Fitting a minibinder to a bacterial cyclase

How does a small protein hold on to a surface that is both greasy and charged? This site on a bacterial cyclase mixes leucine and proline with acidic side chains and an arginine, so a binder has to cover nonpolar atoms without stranding charges away from water.

Target sequence: MTTTLKIDIQVRDYDLWRHAFSQDQAGRAAHGMRRYRIFRPVDDDKRVLLDADFDESASAQGFLDVLRSKVWPDPEKAPAKIGQPTAVVARLVETHEY

Starting 67-residue minibinder: GESEEERRRRERIIEIIFEDVRAGDKGFRAILKWFFGPDWKEYAKELEKLVKKDPKAAKEFLEKLFQ

Predicted structure:
Amino acid sequence: MTTTLKIDIQVRDYDLWRHAFSQDQAGRAAHGMRRYRIFRPVDDDKRVLLDADFDESASAQGFLDVLRSKVWPDPEKAPAKIGQPTAVVARLVETHEY
Amino acid sequence: GESEEERRRRERIIEIIFEDVRAGDKGFRAILKWFFGPDWKEYAKELEKLVKKDPKAAKEFLEKLFQ
């Protein structure tokens, strides 16, 4: 069963955020992240949307917990972030293709 | 040469570093590390010294680093 961590981040600059993301400060694979997708809103170049899939909700919550406690509060780890990101851990319950 | 978009992007990064160092925000250190590798500590120390003494010189120093 897929669990997705959905994160919405306002950023000072996308390229800086991408550099911070590349550091993998919280350990994506070590926490069981299977994949991620990065989205940029078509009408807001200072906002990033991230979907990250895990097999279990506890793994997604563990990763989010590290982001909230160790990464996001530290300007040396997250210099591109503006304010407090929003995040939710959600189960995938339905998909459909046309 | 450098496109107008590339120049604006470079200038934006410089302004962000300058804002951080003036505010005493250590986030600029991570940014310097990402762009300059092993020399970043030397640049950070010089930049912190300059910004206290002469903010204009600090910005000029940053502009030279990104040339």

The binder meets the site with its first two helices. All structures and binding outcomes here are computed predictions, not measurements. Each mutant is built on the running best and compared with it. Residues belong to the binder unless marked as the target's.

1. Problem: Trp34, on helix 2, rests against target His19, Ala20, Gln23 and Pro79. What does valine in its place do? Solution: The modelled interaction gets much weaker, with no reliable binding pose. Valine is probably too small to cover this patch.

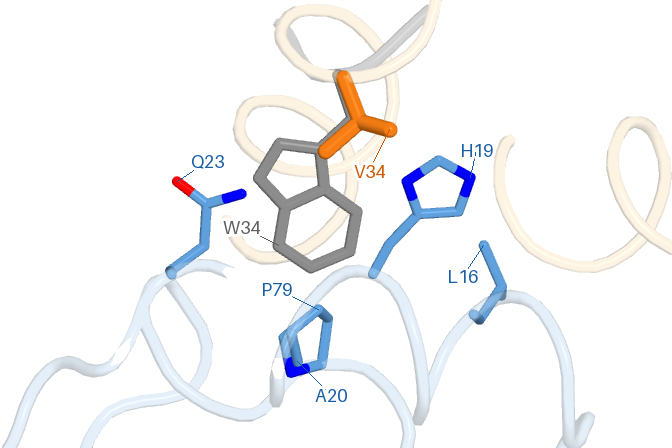
Valine (orange) in place of Trp34 (gray), with target residues including His19 and Pro79 in blue. In every panel, a dashed line is a polar contact in that particular model; the description keeps to bonds found in a majority of the models.

2. Problem: Binder Arg12, on helix 1, forms a salt bridge with target Asp13. What about leucine in its place? Solution: Predicted binding is about the same, and arginine stays. Leucine lies against that aspartate, suggesting the bridge is dispensable.

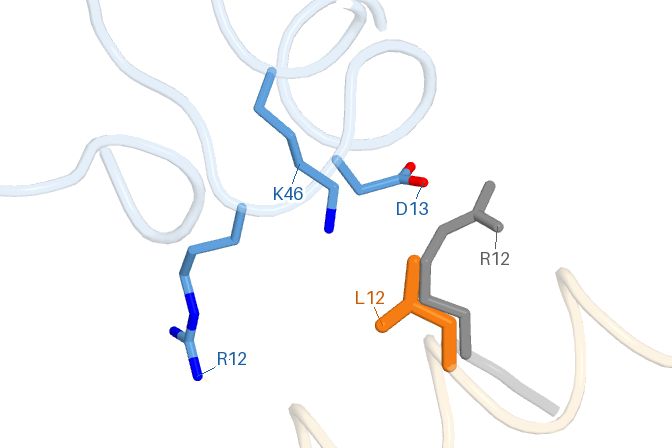
Leucine in place of binder Arg12, with target Arg12, Asp13 and Lys46.

3. Problem: Ile16, on helix 1, touches target Arg12 and Leu16. How does glutamate fare in its place? Solution: The swap is predicted to diminish binding sharply. No convincing pose emerges, perhaps because burying a charge beside leucine costs more than the nearby arginine repays.

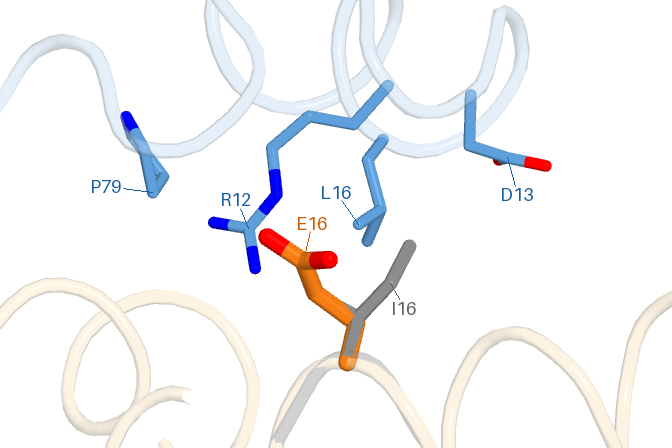
Glutamate in place of Ile16, with target Arg12, Asp13 and Leu16.

4. Problem: Lys26 and Ala30, on helix 2, both contact target Glu76. What happens with asparagine in place of Lys26 and histidine in place of Ala30? Solution: This is expected to be a far weaker binder, with no dependable placement. Histidine may crowd the interface, though either swap could be responsible.

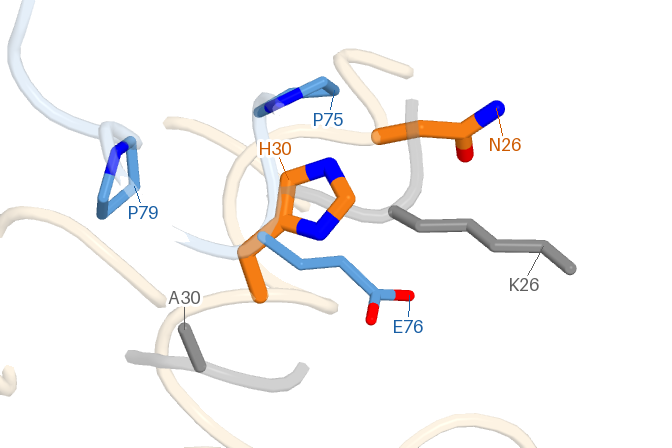
Asparagine and histidine in place of Lys26 and Ala30, near target Glu76.

5. Problem: Trp34 spans target His19, Ala20, Gln23 and Pro79. What does tyrosine in its place do? Solution: It is predicted to boost binding and joins the running best. Tyrosine keeps the histidine contact, while Ile13 gains target Asp13 and Ala30 gains target Pro79. Other contacts go, including Glu19's bridge to target Arg12, so the benefit may come from a reseating of the helices.

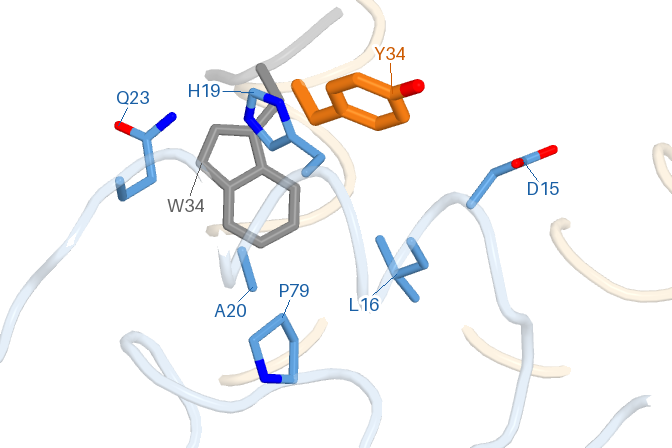
Tyrosine in place of Trp34, with target Leu16, His19 and Pro79.

6. Problem: Ile13, on helix 1, meets target Asp13, and Gly27, on helix 2, grazes target Pro75, Glu76 and Pro79. What about serine in place of Ile13 and valine in place of Gly27? Solution: The modelled interaction gets far weaker and has no clear geometry. Lost nonpolar surface or crowding of the target loop could explain it.

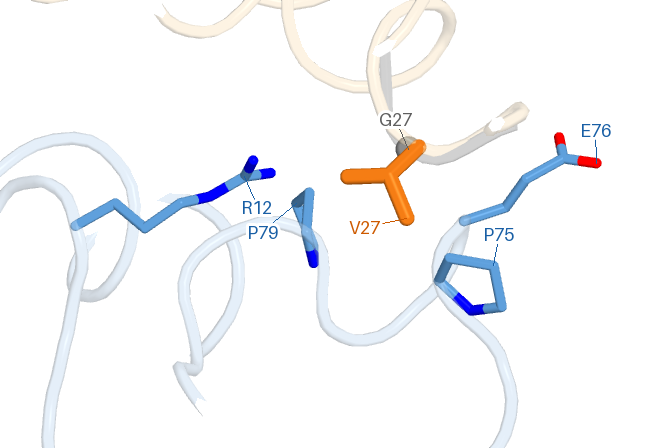
Valine in place of Gly27, with target Pro75, Glu76 and Pro79.

7. Problem: Lys26 leans on target Glu76, and Gly27 skims the same loop. What follows from glycine in place of Lys26 and serine in place of Gly27? Solution: A much weaker binder is expected, without a trustworthy pose. Moving the glycine may both remove a contact and fill a tight space.

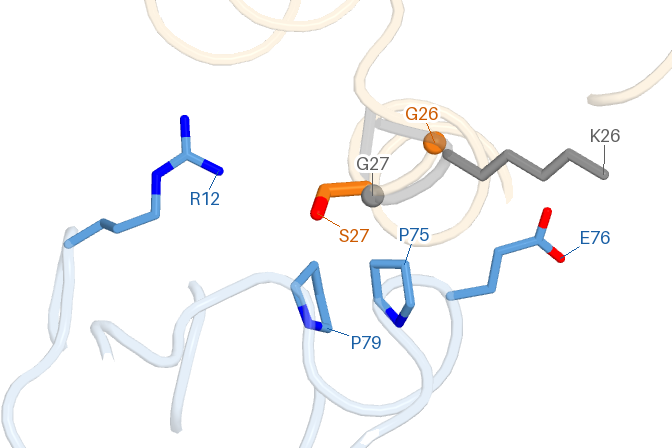
Glycine and serine in place of Lys26 and Gly27, near target Glu76.

8. Problem: Ile13 touches target Asp13, and Ile16 touches target Arg12. How do valine in place of Ile13 and phenylalanine in place of Ile16 fare? Solution: Together they are predicted to diminish binding. Phenylalanine reaches both target residues, but valine makes no lasting contact, a trade that apparently does not pay.

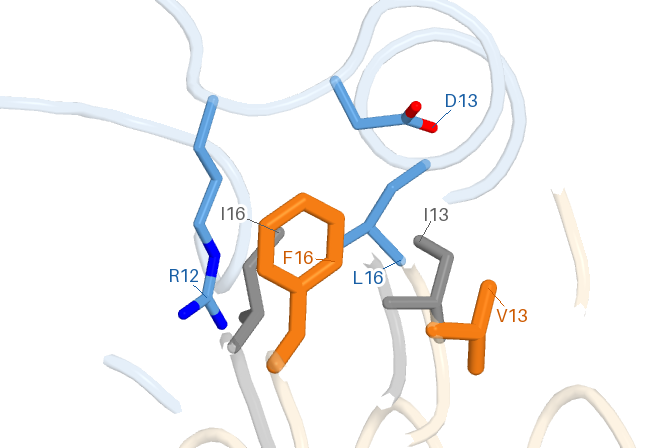
Valine and phenylalanine in place of Ile13 and Ile16, near target Arg12 and Asp13.

9. Problem: On helix 2, Lys26 contacts target Glu76 and Ile31 contacts target Leu16. What about arginine in place of Lys26 and methionine in place of Ile31? Solution: The modelled interaction gets much weaker, leaving the pose uncertain. Charge and greasiness are preserved, so shape may matter at one or both positions.

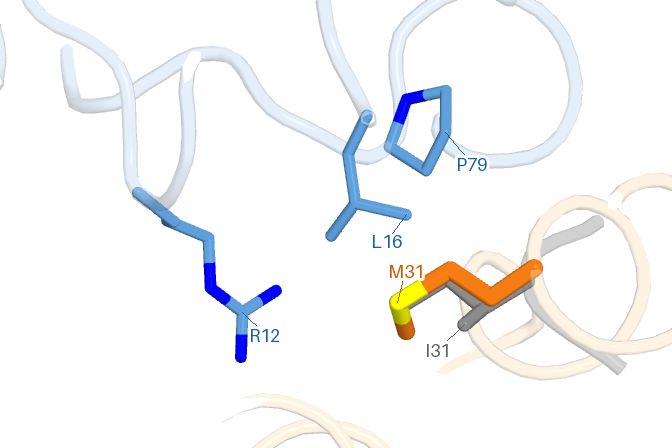
Methionine in place of Ile31, with target Leu16 and Pro79.

10. Problem: Lys26 sits against target Glu76, with Gly27 brushing that loop. What does tyrosine in place of each do? Solution: The pair is predicted to diminish binding greatly. No credible complex forms, possibly because two rings cannot fit beside the loop.

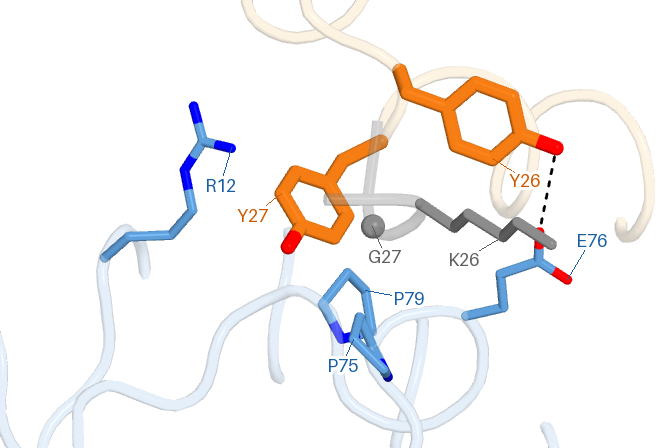
Tyrosines in place of Lys26 and Gly27, with target Pro75 and Glu76.

11. Problem: Asp25, in the loop before helix 2, only brushes target Pro75. What happens with asparagine in its place? Solution: This is expected to be a far stronger binder and becomes the running best. The contacts are unchanged and do not explain it. Removing a negative charge may ease repulsion from target Glu76.

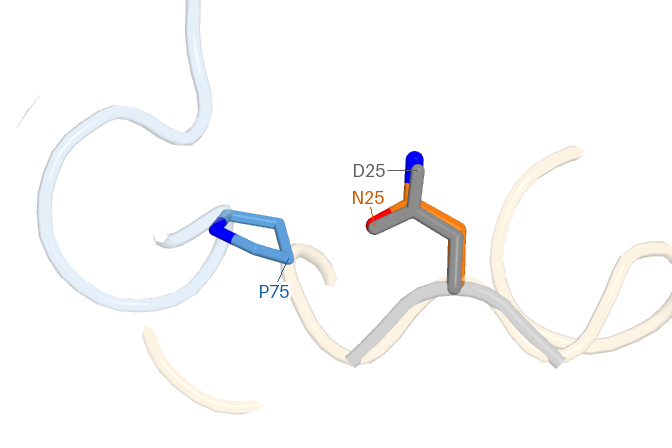
Asparagine in place of Asp25, with target Pro75.

12. Problem: Gly27 skims the target loop, while Phe61, on helix 4, has no regular target partner. What about alanine in place of Gly27 and glutamate in place of Phe61? Solution: The modelled interaction gets much weaker. Alanine presses on target Pro75 and Pro79, while Ile13 and Ile16 lose target contacts. The added methyl may tilt the binder, or glutamate may disturb its fold.

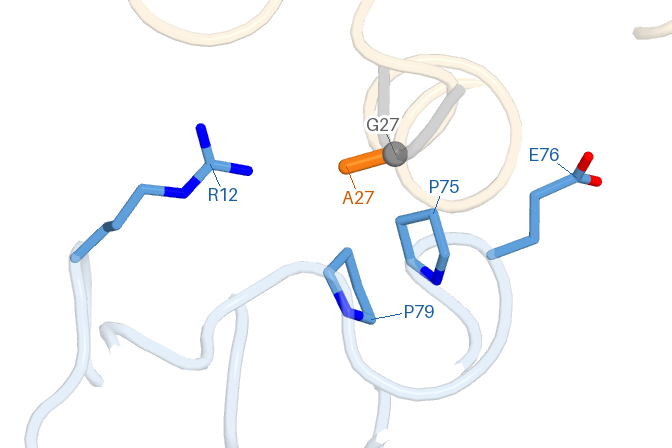
Alanine in place of Gly27, with target Pro75 and Pro79.

13. Problem: Lys26 touches target Glu76, and Arg29, a turn along helix 2, forms a salt bridge with it. How do phenylalanine in place of Lys26 and asparagine in place of Arg29 fare? Solution: A weaker binder is expected. Both still reach the glutamate, asparagine through a hydrogen bond, but losing two positive charges probably reduces the attraction.

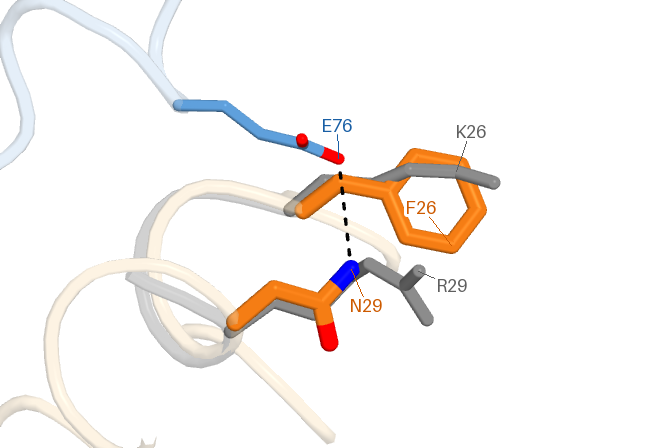
Phenylalanine and asparagine in place of Lys26 and Arg29, with target Glu76.

14. Problem: Ala30 nestles against target Glu76 and Pro79. What does isoleucine in its place do? Solution: It is predicted to diminish binding severely. Isoleucine keeps only the proline contact, and Tyr34 loses one with target Leu16, suggesting that bulk here displaces helix 2.

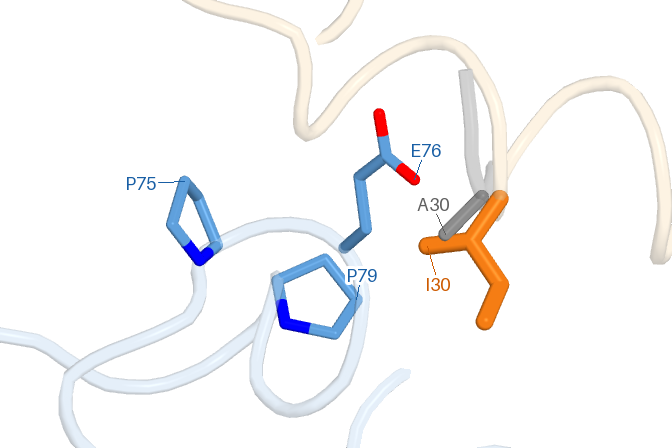
Isoleucine in place of Ala30, with target Glu76 and Pro79.

15. Problem: Tyr34 now lies on target Leu16 and His19. What happens with tryptophan back in its place? Solution: The modelled interaction gets weaker, so tyrosine stays. Tryptophan also reaches target Ala20, Gln23 and Pro79, but Ala30 loses that proline. Wider contact need not mean a better fit.

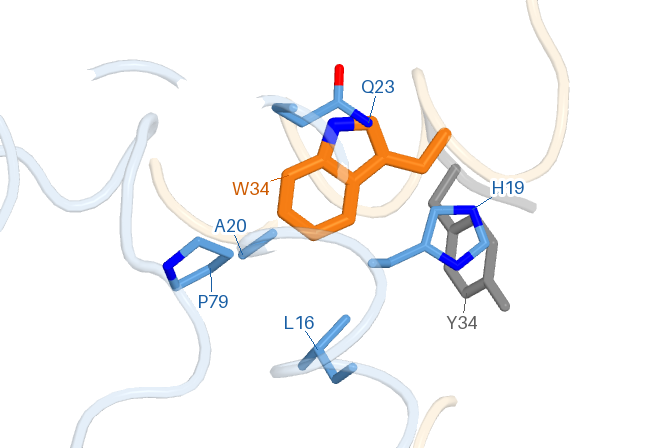
Tryptophan in place of Tyr34, with target Leu16, His19 and Pro79.

16. Problem: Phe35, on helix 2, makes glancing contact with target Leu16. What about isoleucine in its place? Solution: Predicted binding is essentially unchanged, and phenylalanine stays. Isoleucine has no persistent target contact, so this position seems peripheral.

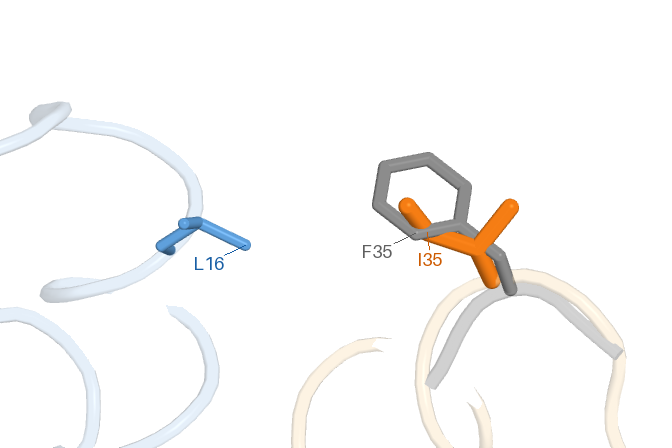
Isoleucine in place of Phe35, with target Leu16.

17. Problem: Ile13 contacts target Asp13 and Leu16, and Tyr34 contacts target Leu16 and His19. What follows from phenylalanine in place of Ile13 and tryptophan in place of Tyr34? Solution: The pair is predicted to boost binding, giving a new running best. Phe13 covers target Asp15 and Leu16, and Trp34 keeps tyrosine's partners. Binder Arg12 takes over Arg9's bridge to target Asp15, and Lys33 bridges to target Glu76 as Lys26 lets go. Since tryptophan alone was unfavorable in mutant 15, phenylalanine likely drives the gain.

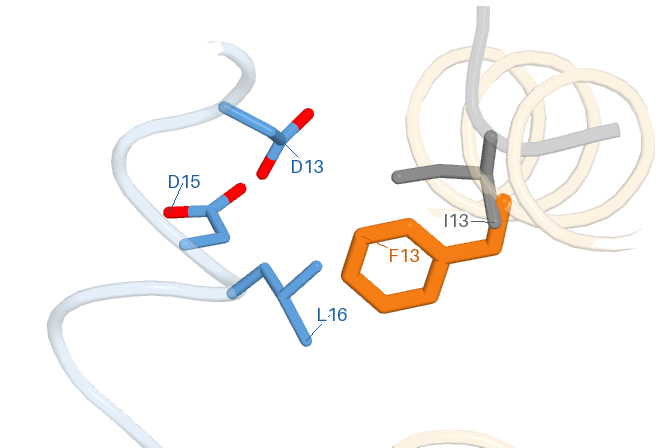
Phenylalanine in place of Ile13, with target Asp13, Asp15 and Leu16.

18. Problem: Binder Arg12 bridges target Asp13 and Asp15, while Trp34 covers target Leu16 and His19. What about histidine in place of Arg12 and asparagine in place of Trp34? Solution: A far weaker binder is expected, with no settled pose. Mutants 1 and 2 point toward the lost aromatic ring, though these two swaps are not separated.

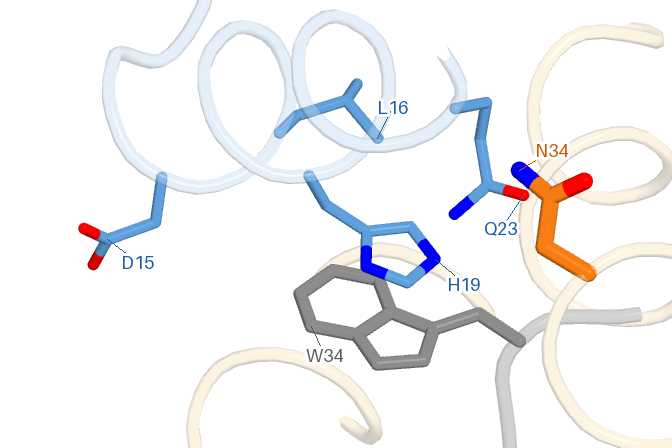
Asparagine in place of Trp34, with target Leu16 and His19.

The best design overall is mutant 17, expected to be a far stronger binder than the start. It carries phenylalanine in place of Ile13 and asparagine in place of Asp25, with the original Trp34 restored.

Final sequence: GESEEERRRRERFIEIIFEDVRAGNKGFRAILKWFFGPDWKEYAKELEKLVKKDPKAAKEFLEKLFQ

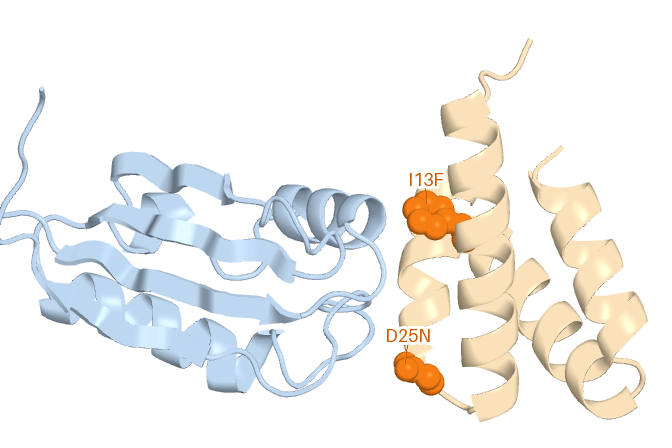
The final complex, with the target pale blue, the binder pale orange and the changed side chains as orange spheres.

What does this target want? The predictions favor nonpolar cover for target Leu16, supplied by Phe13, Ile31 and an aromatic residue at position 34 that also meets target His19. Tyrosine does better there alongside Ile13, while the best design pairs tryptophan with Phe13.

Around that center, the favored design matches charges: binder Arg12 with target Asp13 and Asp15, Asp20 with target Arg12, and Arg29 and Lys33 with target Glu76. Not every bridge appears essential, and neutral asparagine at position 25 is strongly preferred to aspartate despite hardly meeting the target.

The predictions also favor small residues facing the target's proline-bearing loop: Ala30 and probably Gly27, although the glycine is only ever swapped alongside another residue. They argue against bulk at those positions, a negative charge at position 16 and a small side chain at position 34.